Designing a minibinder against a Nitrospira single-stranded DNA-binding protein

The target is a single-stranded DNA-binding protein from Nitrospira sp., a type of protein that coats and protects unpaired DNA. The site combines a patch of strands with nearby loops, and the binder, 79 residues long, meets it mainly through helices 2 and 4.

Target sequence: MTKSNNFNHCLFEGFVTHLPEYYPEKGKLLCFSIAVNADHVSDKVDNPMYLDVKVSGISEAQAKALVQGHEVRVIGHLQSKTWKRGDEKSQRYIHLYVPDPMMLTLLAKPKRVTTEPLVDTPSAPELVSA

Starting binder: GYLSDEQVERIQDPSISLLVRINLARSYAVDAFRAGDYRALEQLEALLDRITRGKKMSSSTRSAKVAAESFLRQARRAR

In silico complex, binder last:
């Protein structure tokens, strides 16, 4: 009897915490982390929750569109890896794997802070609500 | 409102894998729910049913379908 797979399907939204890293040689892989904010959580858990994300098959142009502070929506499944460093204890590492770049959605852009004079430069943030 | 023509076309496009199309429907449902666009939510429910009826699905695709259906059900009840 073949074992059935368990459900493993997640949707997260969050803000990119660091500059994404792009590895075209690893199947066009974009790696980044998101900070997932919750409106109400127990004081016994961290808020935000940080989640590592890997997006496969993304073009360089699409990868470059993703910058630190960008709000994103990601859909995929969690993967766990156990690895050792020499003789050290094995460590468990969890990330969200996004198998198709259509499952990465760019939402709000990061707010730009301008230090230039107002006289001749319209450097307004590109946050659109409505 | 309603889903855009492009959104509807992508969900129904057989050149896009069924898993991705289900996930697109779920992603659009989040947007529709936040906008209070219950007509779009009804459209998504119908499209999701249409594209998955009678289809052989891997475990991961079935998981995506269940998650999308669960969200749409919760969105309807939160109304």
């Amino acid at each position: 009897m073949t074992k059935s797979n368990n459900f493993n399907h997640c949707l997260f939204e969050g803000f990119v915490t660091h500059l994404p890293e792009y590895y075209p040689e690893k199947g066009k892989l974009l790696c980044f982390s998101i900070a997932v904010n919750a409106d109400h959580v127990s004081d016994k858990v961290d808020n935000p929750m940080y989640l590592d994300v890997k997006v496969s098959g993304i073009s360089e142009a699409q990868a470059k569109a993703l910058v630190q502070g960008h709000e994103v929506r990601v859909i995929g499944h969690l993967q766990s890896k156990t690895w050792k460093r020499g003789d050290e204890k094995s460590q468990r590492y969890i990330h969200l794997y996004v198998p198709d770049p259509m499952m990465l959605t760019l939402l709000a852009k990061p707010k730009r802070v301008t230090t230039e004079p107002l006289v001749d430069t319209p450097s307004a943030p590109e946050l659109v609500s409505a | 409102g309603y889903l855009s023509d492009e959104q509807v076309e992508r969900i129904q496009d057989p050149s896009i894998s069924l898993l991705v199309r289900i996930n697109l429907a779920r992603s659009y449902a989040v947007d529709a729910f936040r906008a209070g666009d219950y007509r779009a939510l009804e459209q998504l429910e119908a499209l999701l049913d249409r594209i998955t009826r009678g289809k052989k699905m891997s475990s991961s695709t079935r998981s995506a379908k269940v998650a999308a259906e669960s969200f749409l059900r919760q969105a309807r009840r939160a109304r």

On the target, the strands contribute L11, E13, R73, I75 and T105, while the loops contribute N5 through H9, P99, D100, M102 and M103. Every structure and binding effect described here is predicted by computation, and none is measured. Each mutant is made from, and compared with, the working design, meaning the best one so far.

1. What does L19E do in the binder's helix 2? It is predicted to strengthen binding. Neither the leucine nor the glutamate makes steady contact with the target, so the contacts do not explain the gain. A charged side chain may simply suit a position exposed to water. L19E enters the working design.

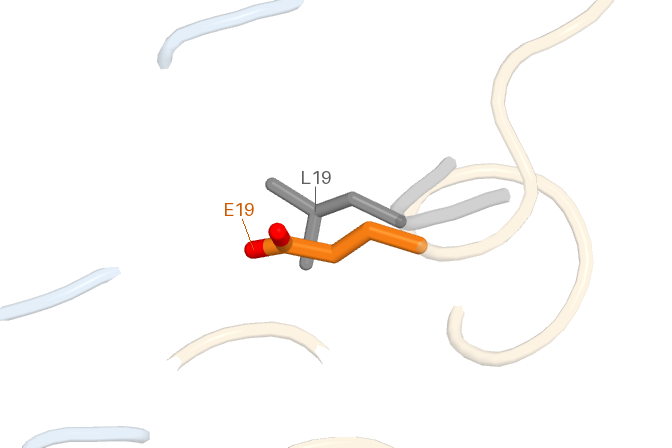
Close-up of L19E, with no target residue near enough to draw; the close-ups show old side chains in gray, new ones in orange and target residues in blue. Throughout, dashed lines are the polar contacts of just the one model drawn; some don't hold up in repeat predictions, and the text doesn't count them.

2. How does R39E, in the binder's helix 3, affect the design? Predicted binding is essentially unchanged. The substitution reverses a charge, but neither side chain engages the target, which probably explains the indifference. The working design keeps R39.

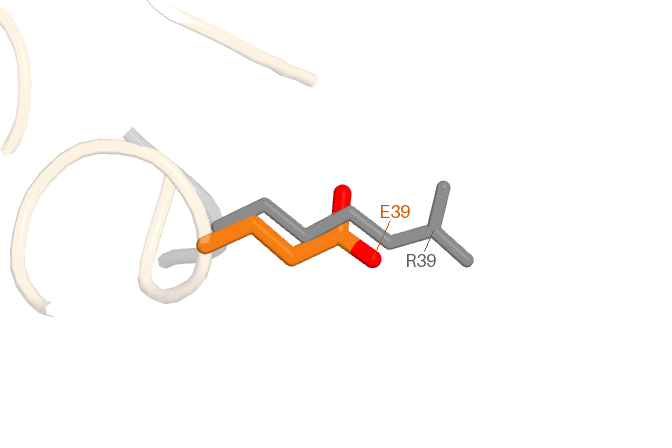
Close-up of R39E, with no target residue within drawing range.

3. What happens with R10H/L24K, in binder helices 1 and 2? Predicted binding is sharply reduced. Position 10 only grazes target M102 as either residue. Binder L24 rests against target M103, whereas the lysine lies against both M102 and M103, and binder S59 gains a hydrogen bond to target N5. A charge among nonpolar methionines may be costly, though the substitutions are not tested apart. Both are dropped.

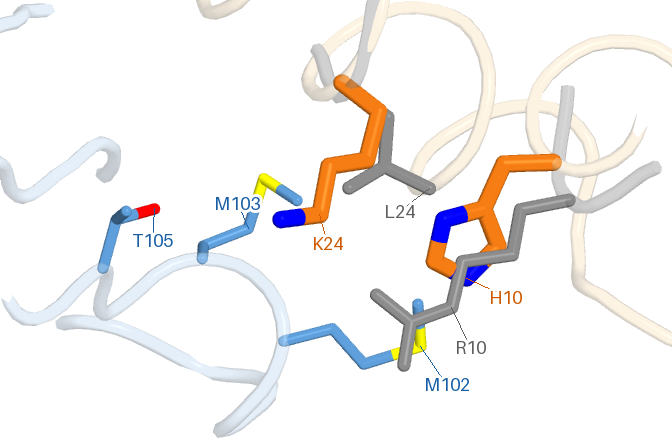
Close-up of R10H/L24K with target M102, M103 and T105.

4. What follows from S63D in the binder's helix 4? Predicted binding is improved. Like the serine, the aspartate sits against target F7, and it adds a hydrogen bond to the backbone of target N8. A carboxylate is a good acceptor for a backbone NH, so this bond plausibly anchors the helix to the loop. Binder S59 also bonds to target N5, although it does so in the previous mutant too. S63D is carried forward.

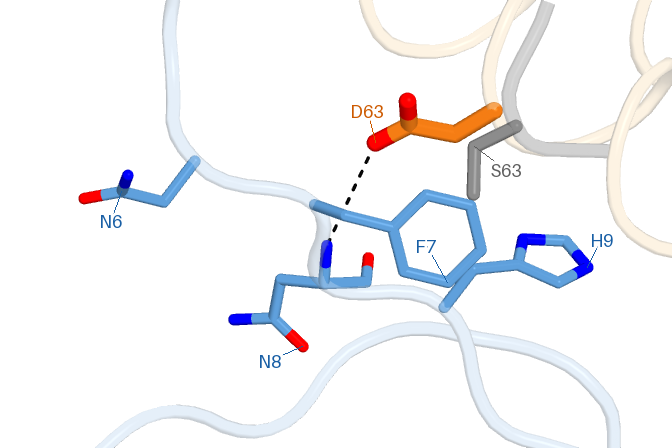
Close-up of S63D with target N6, F7, N8 and H9.

5. What is the effect of R73A in the binder's helix 4? It leaves predicted binding about the same. This arginine, distinct from the target's own R73, has no lasting contact across the interface, and neither does the alanine. The substitution is not kept.

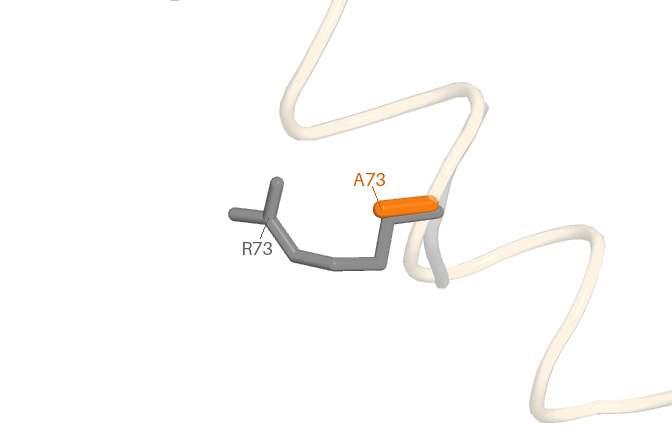
Close-up of the binder's R73A, with no target residue close enough to appear.

6. How does the binder fare with A67L in helix 4? The substitution is predicted to weaken binding. Alanine fits against target H9, while leucine reaches both F7 and H9, and binder A64 also settles against H9. However, binder R26 loses its hydrogen bond to H9, D63 loses its bond to the target's N8 backbone, and V66 leaves F7. The extra bulk seems to disturb the fit of its neighbors, and A67 stays.

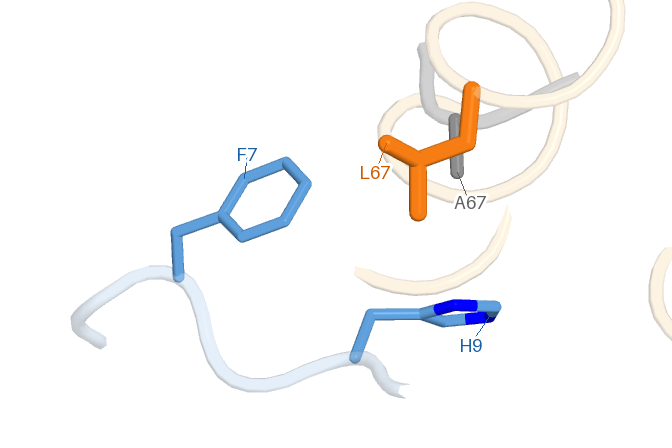
Close-up of A67L with target F7 and H9.

7. What does R26L/S60P do, in binder helices 2 and 4? The pair is predicted to strengthen binding. Binder R26 hydrogen-bonds to target H9 and leans on L11; leucine gives up the bond and covers target L11 and I75, a natural nonpolar match. Position 60 has no steady target contact before or after, though proline could stiffen the start of its helix. The credit cannot be divided, and both substitutions join the working design.

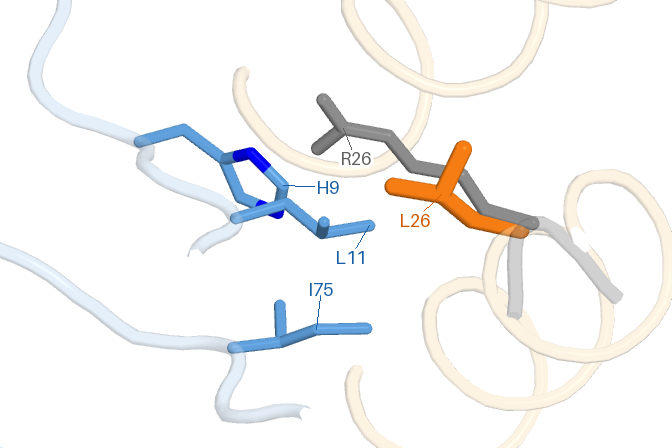
Close-up of R26L with target H9, L11 and I75.

8. What comes of V30S/A64E, also in binder helices 2 and 4? Predicted binding is greatly reduced. In the working design, V30 lies against target R73 and A64 just brushes target H9. The mutant cannot be placed reliably on the target, so its contacts are unknown. Lost nonpolar surface at 30 or a larger, charged group at 64 could be responsible. Neither is retained.

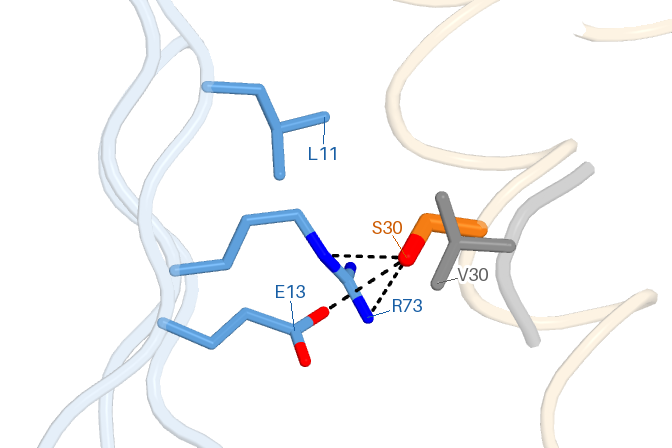
Close-up of V30S with target L11, E13 and R73.

9. How does D31N/D63L, in the same two helices, compare with the working design? It is predicted to weaken binding severely. The salt bridge from binder D31 to target R73 becomes a hydrogen bond from a neutral asparagine. Leucine at 63 still touches target F7, but its side chain cannot bond to the N8 backbone. Either loss could matter, and both aspartates stay.

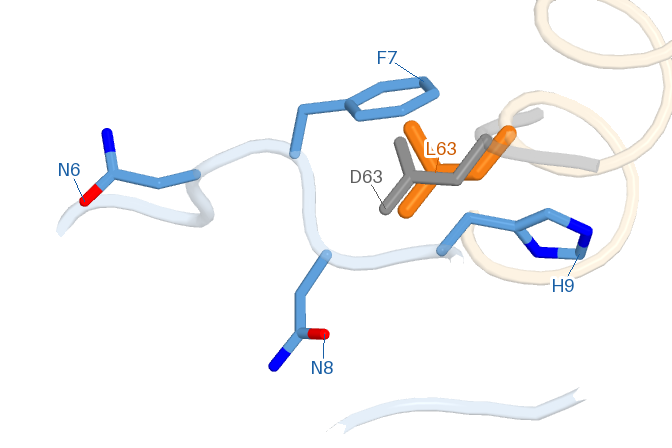
Close-up of D63L with target N6, F7, N8 and H9.

10. What does L26Y change in the binder's helix 2? Predicted binding hardly moves. Leucine contacts target L11 and I75, whereas tyrosine contacts H9 and L11. The ring apparently trades one surface for another of similar worth, suggesting some latitude for large, mostly nonpolar side chains. The working design keeps L26.

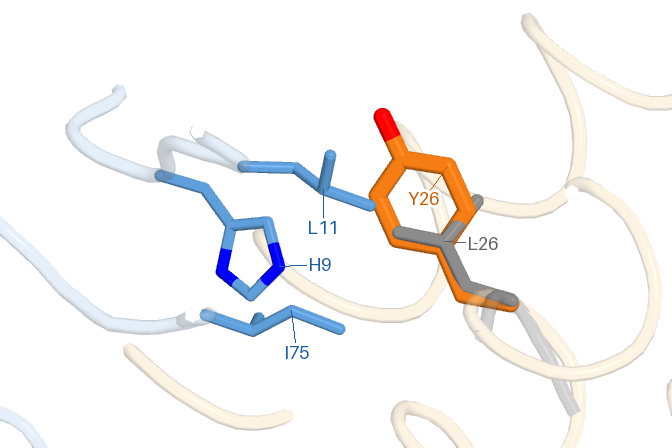
Close-up of L26Y with target H9, L11 and I75.

11. What happens when binder helix 2 carries V20T/S27Y? Predicted binding falls steeply. Binder V20 normally nestles against target D100 and M102, and S27 hydrogen-bonds to target R73 through both backbone and side chain. No trustworthy arrangement emerges for the mutant complex. Tyrosine may be too large for the serine's place, and threonine makes position 20 more polar, but the cause is unresolved. The pair is discarded.

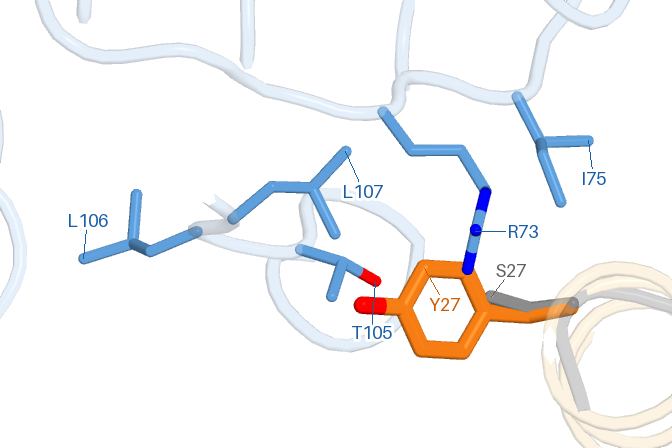
Close-up of S27Y laid onto the working design's pose, with target R73, I75, T105, L106 and L107.

12. How does L24W in binder helix 2 turn out? Predicted binding is reduced. In the current working design, L24 only skims target M102. Tryptophan presses against M102 and M103 and hydrogen-bonds to the M102 backbone, so the contacts alone do not explain the decline. As with lysine here, reaching both methionines accompanies a poorer prediction, perhaps because the space is tight. L24 remains.

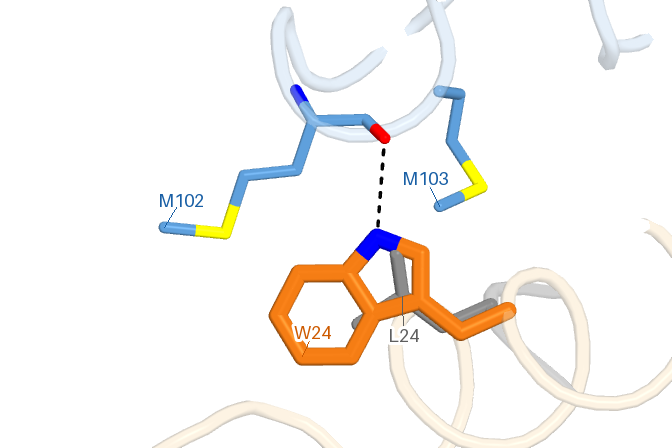
Close-up of L24W with target M102 and M103.

13. What is the result of V66A in the binder's helix 4? Predicted binding holds roughly steady. Valine rests on target F7, which the shorter alanine scarcely reaches. That contact therefore seems to contribute little. V66 is left in place.

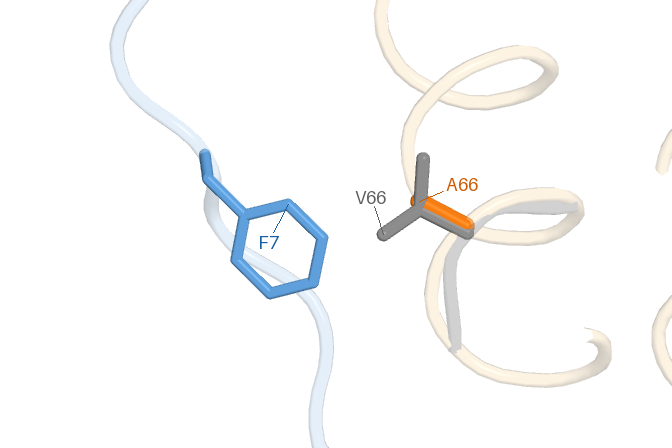
Close-up of V66A with target F7.

14. What does L26I/D63S do across binder helices 2 and 4? Together the substitutions are predicted to weaken binding. Isoleucine keeps target I75 but loses L11. Serine stays against target F7 without bonding to the N8 backbone, and binder R62 gains contact with F7. Restoring the serine undoes an earlier gain and could account for the decline, so the isoleucine's own effect is uncertain. Neither is adopted.

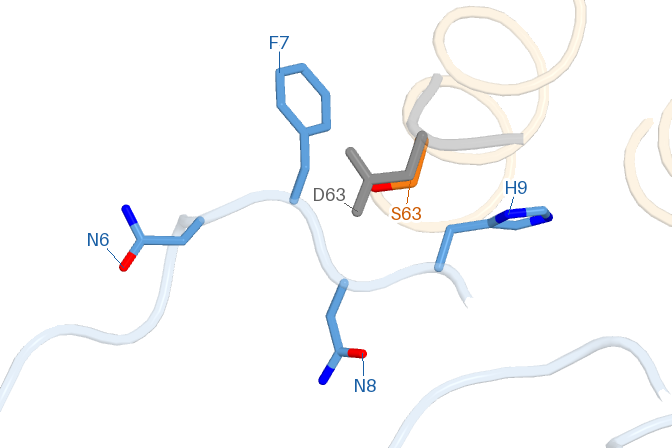
Close-up of D63S with target N6, F7, N8 and H9.

15. How does the design respond to L26D in binder helix 2? Predicted binding is reduced. Leucine's contact with target L11 and I75 gives way to a faint touch on H9 and L11. A short, charged side chain probably covers this nonpolar patch poorly, where leucine and tyrosine both have the surface to do so. L26 stays.

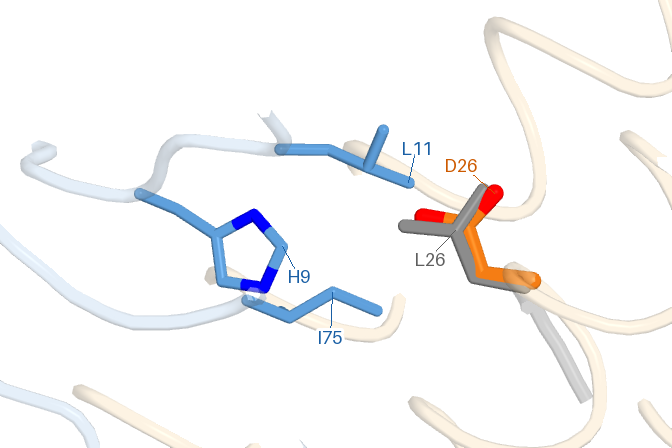
Close-up of L26D with target H9, L11 and I75.

16. What follows from E19V/V30W, both in binder helix 2? The mutant is predicted to weaken binding greatly. Binder E19 by now grazes target P99, while valine there makes no steady contact. At 30, tryptophan lies on target L11 instead of R73. The large ring may fit badly, and removing the glutamate may surrender the first mutant's gain; their shares are unknown. Both are set aside.

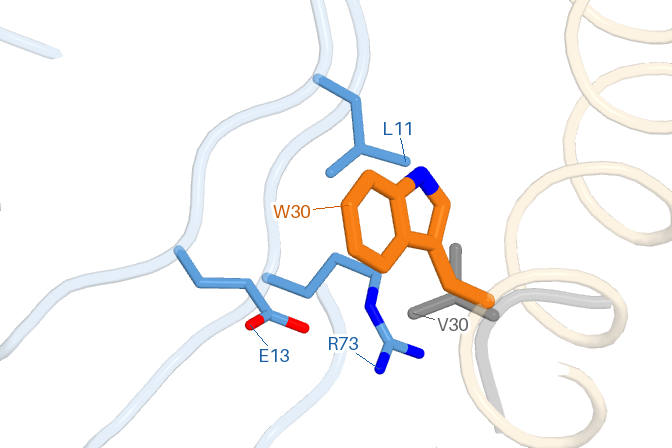
Close-up of V30W with target L11, E13 and R73.

17. What does D63V do in the binder's helix 4? It is predicted to weaken binding. Valine touches target F7 and H9 but loses the hydrogen bond to the N8 backbone. Serine and leucine also lack that bond, and this single substitution supports the inference that nonpolar contact cannot replace it. D63 is retained.

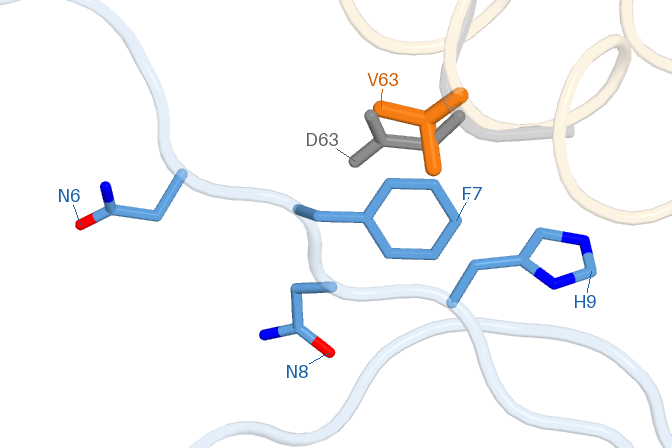
Close-up of D63V with target N6, F7, N8 and H9.

18. How does R34N in binder helix 2 affect the design? Predicted binding is about unchanged. Binder R34 forms a salt bridge with target E13 but also sits near the positive charge of target R73. Asparagine has no steady target contact, so losing the attraction and the repulsion together may roughly cancel out. R34 stays.

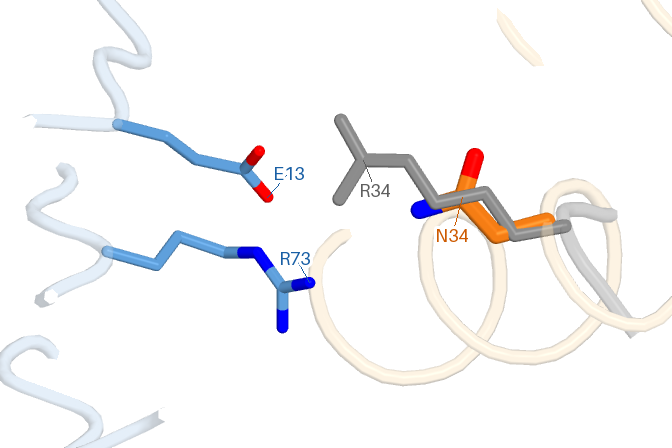
Close-up of R34N with target E13 and R73.

The best design overall is the one reached with mutant 7, carrying L19E/R26L/S60P/S63D. Its predicted binding is greatly improved over the starting binder's, and its interface is modelled with confidence.

Final binder: GYLSDEQVERIQDPSISLEVRINLALSYAVDAFRAGDYRALEQLEALLDRITRGKKMSSPTRDAKVAAESFLRQARRAR

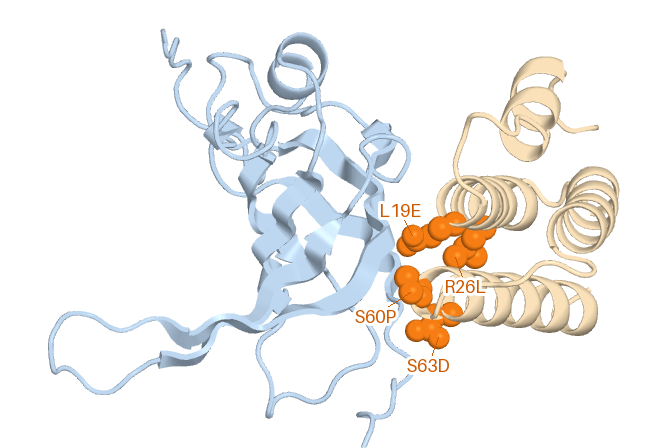
The whole final complex, with the target in pale blue, the binder in pale orange and the side chains that differ from the start as orange spheres.

What, then, does this target want from a binder? Along its loop from F7 to H9, the predictions favor an aspartate at binder position 63, able to bond to the target's N8 backbone, with a small residue such as alanine at 67. On the strands, they favor leucine or tyrosine at binder position 26, over target L11.

Around target R73, the favored design keeps a small polar S27, a compact nonpolar V30 and an acidic D31, although these are changed only within double mutants. Binder I16 and V20 lie against target M102, and N23 bonds to target H9 while touching I75 and M103; their individual worth is untested. At the edge, glutamate is preferred to leucine at binder position 19, while 34, 39, 66 and 73 tolerate the substitutions tried.

The predictions argue against extra bulk at binder positions 24 and 67, aspartate at 26 and a nonpolar residue at 63. Less certainly, they also disfavor lysine at 24 and large rings at 27 and 30. Touching more of this target does not by itself improve predicted binding: the favored side chains match the size and chemistry of the surface they face.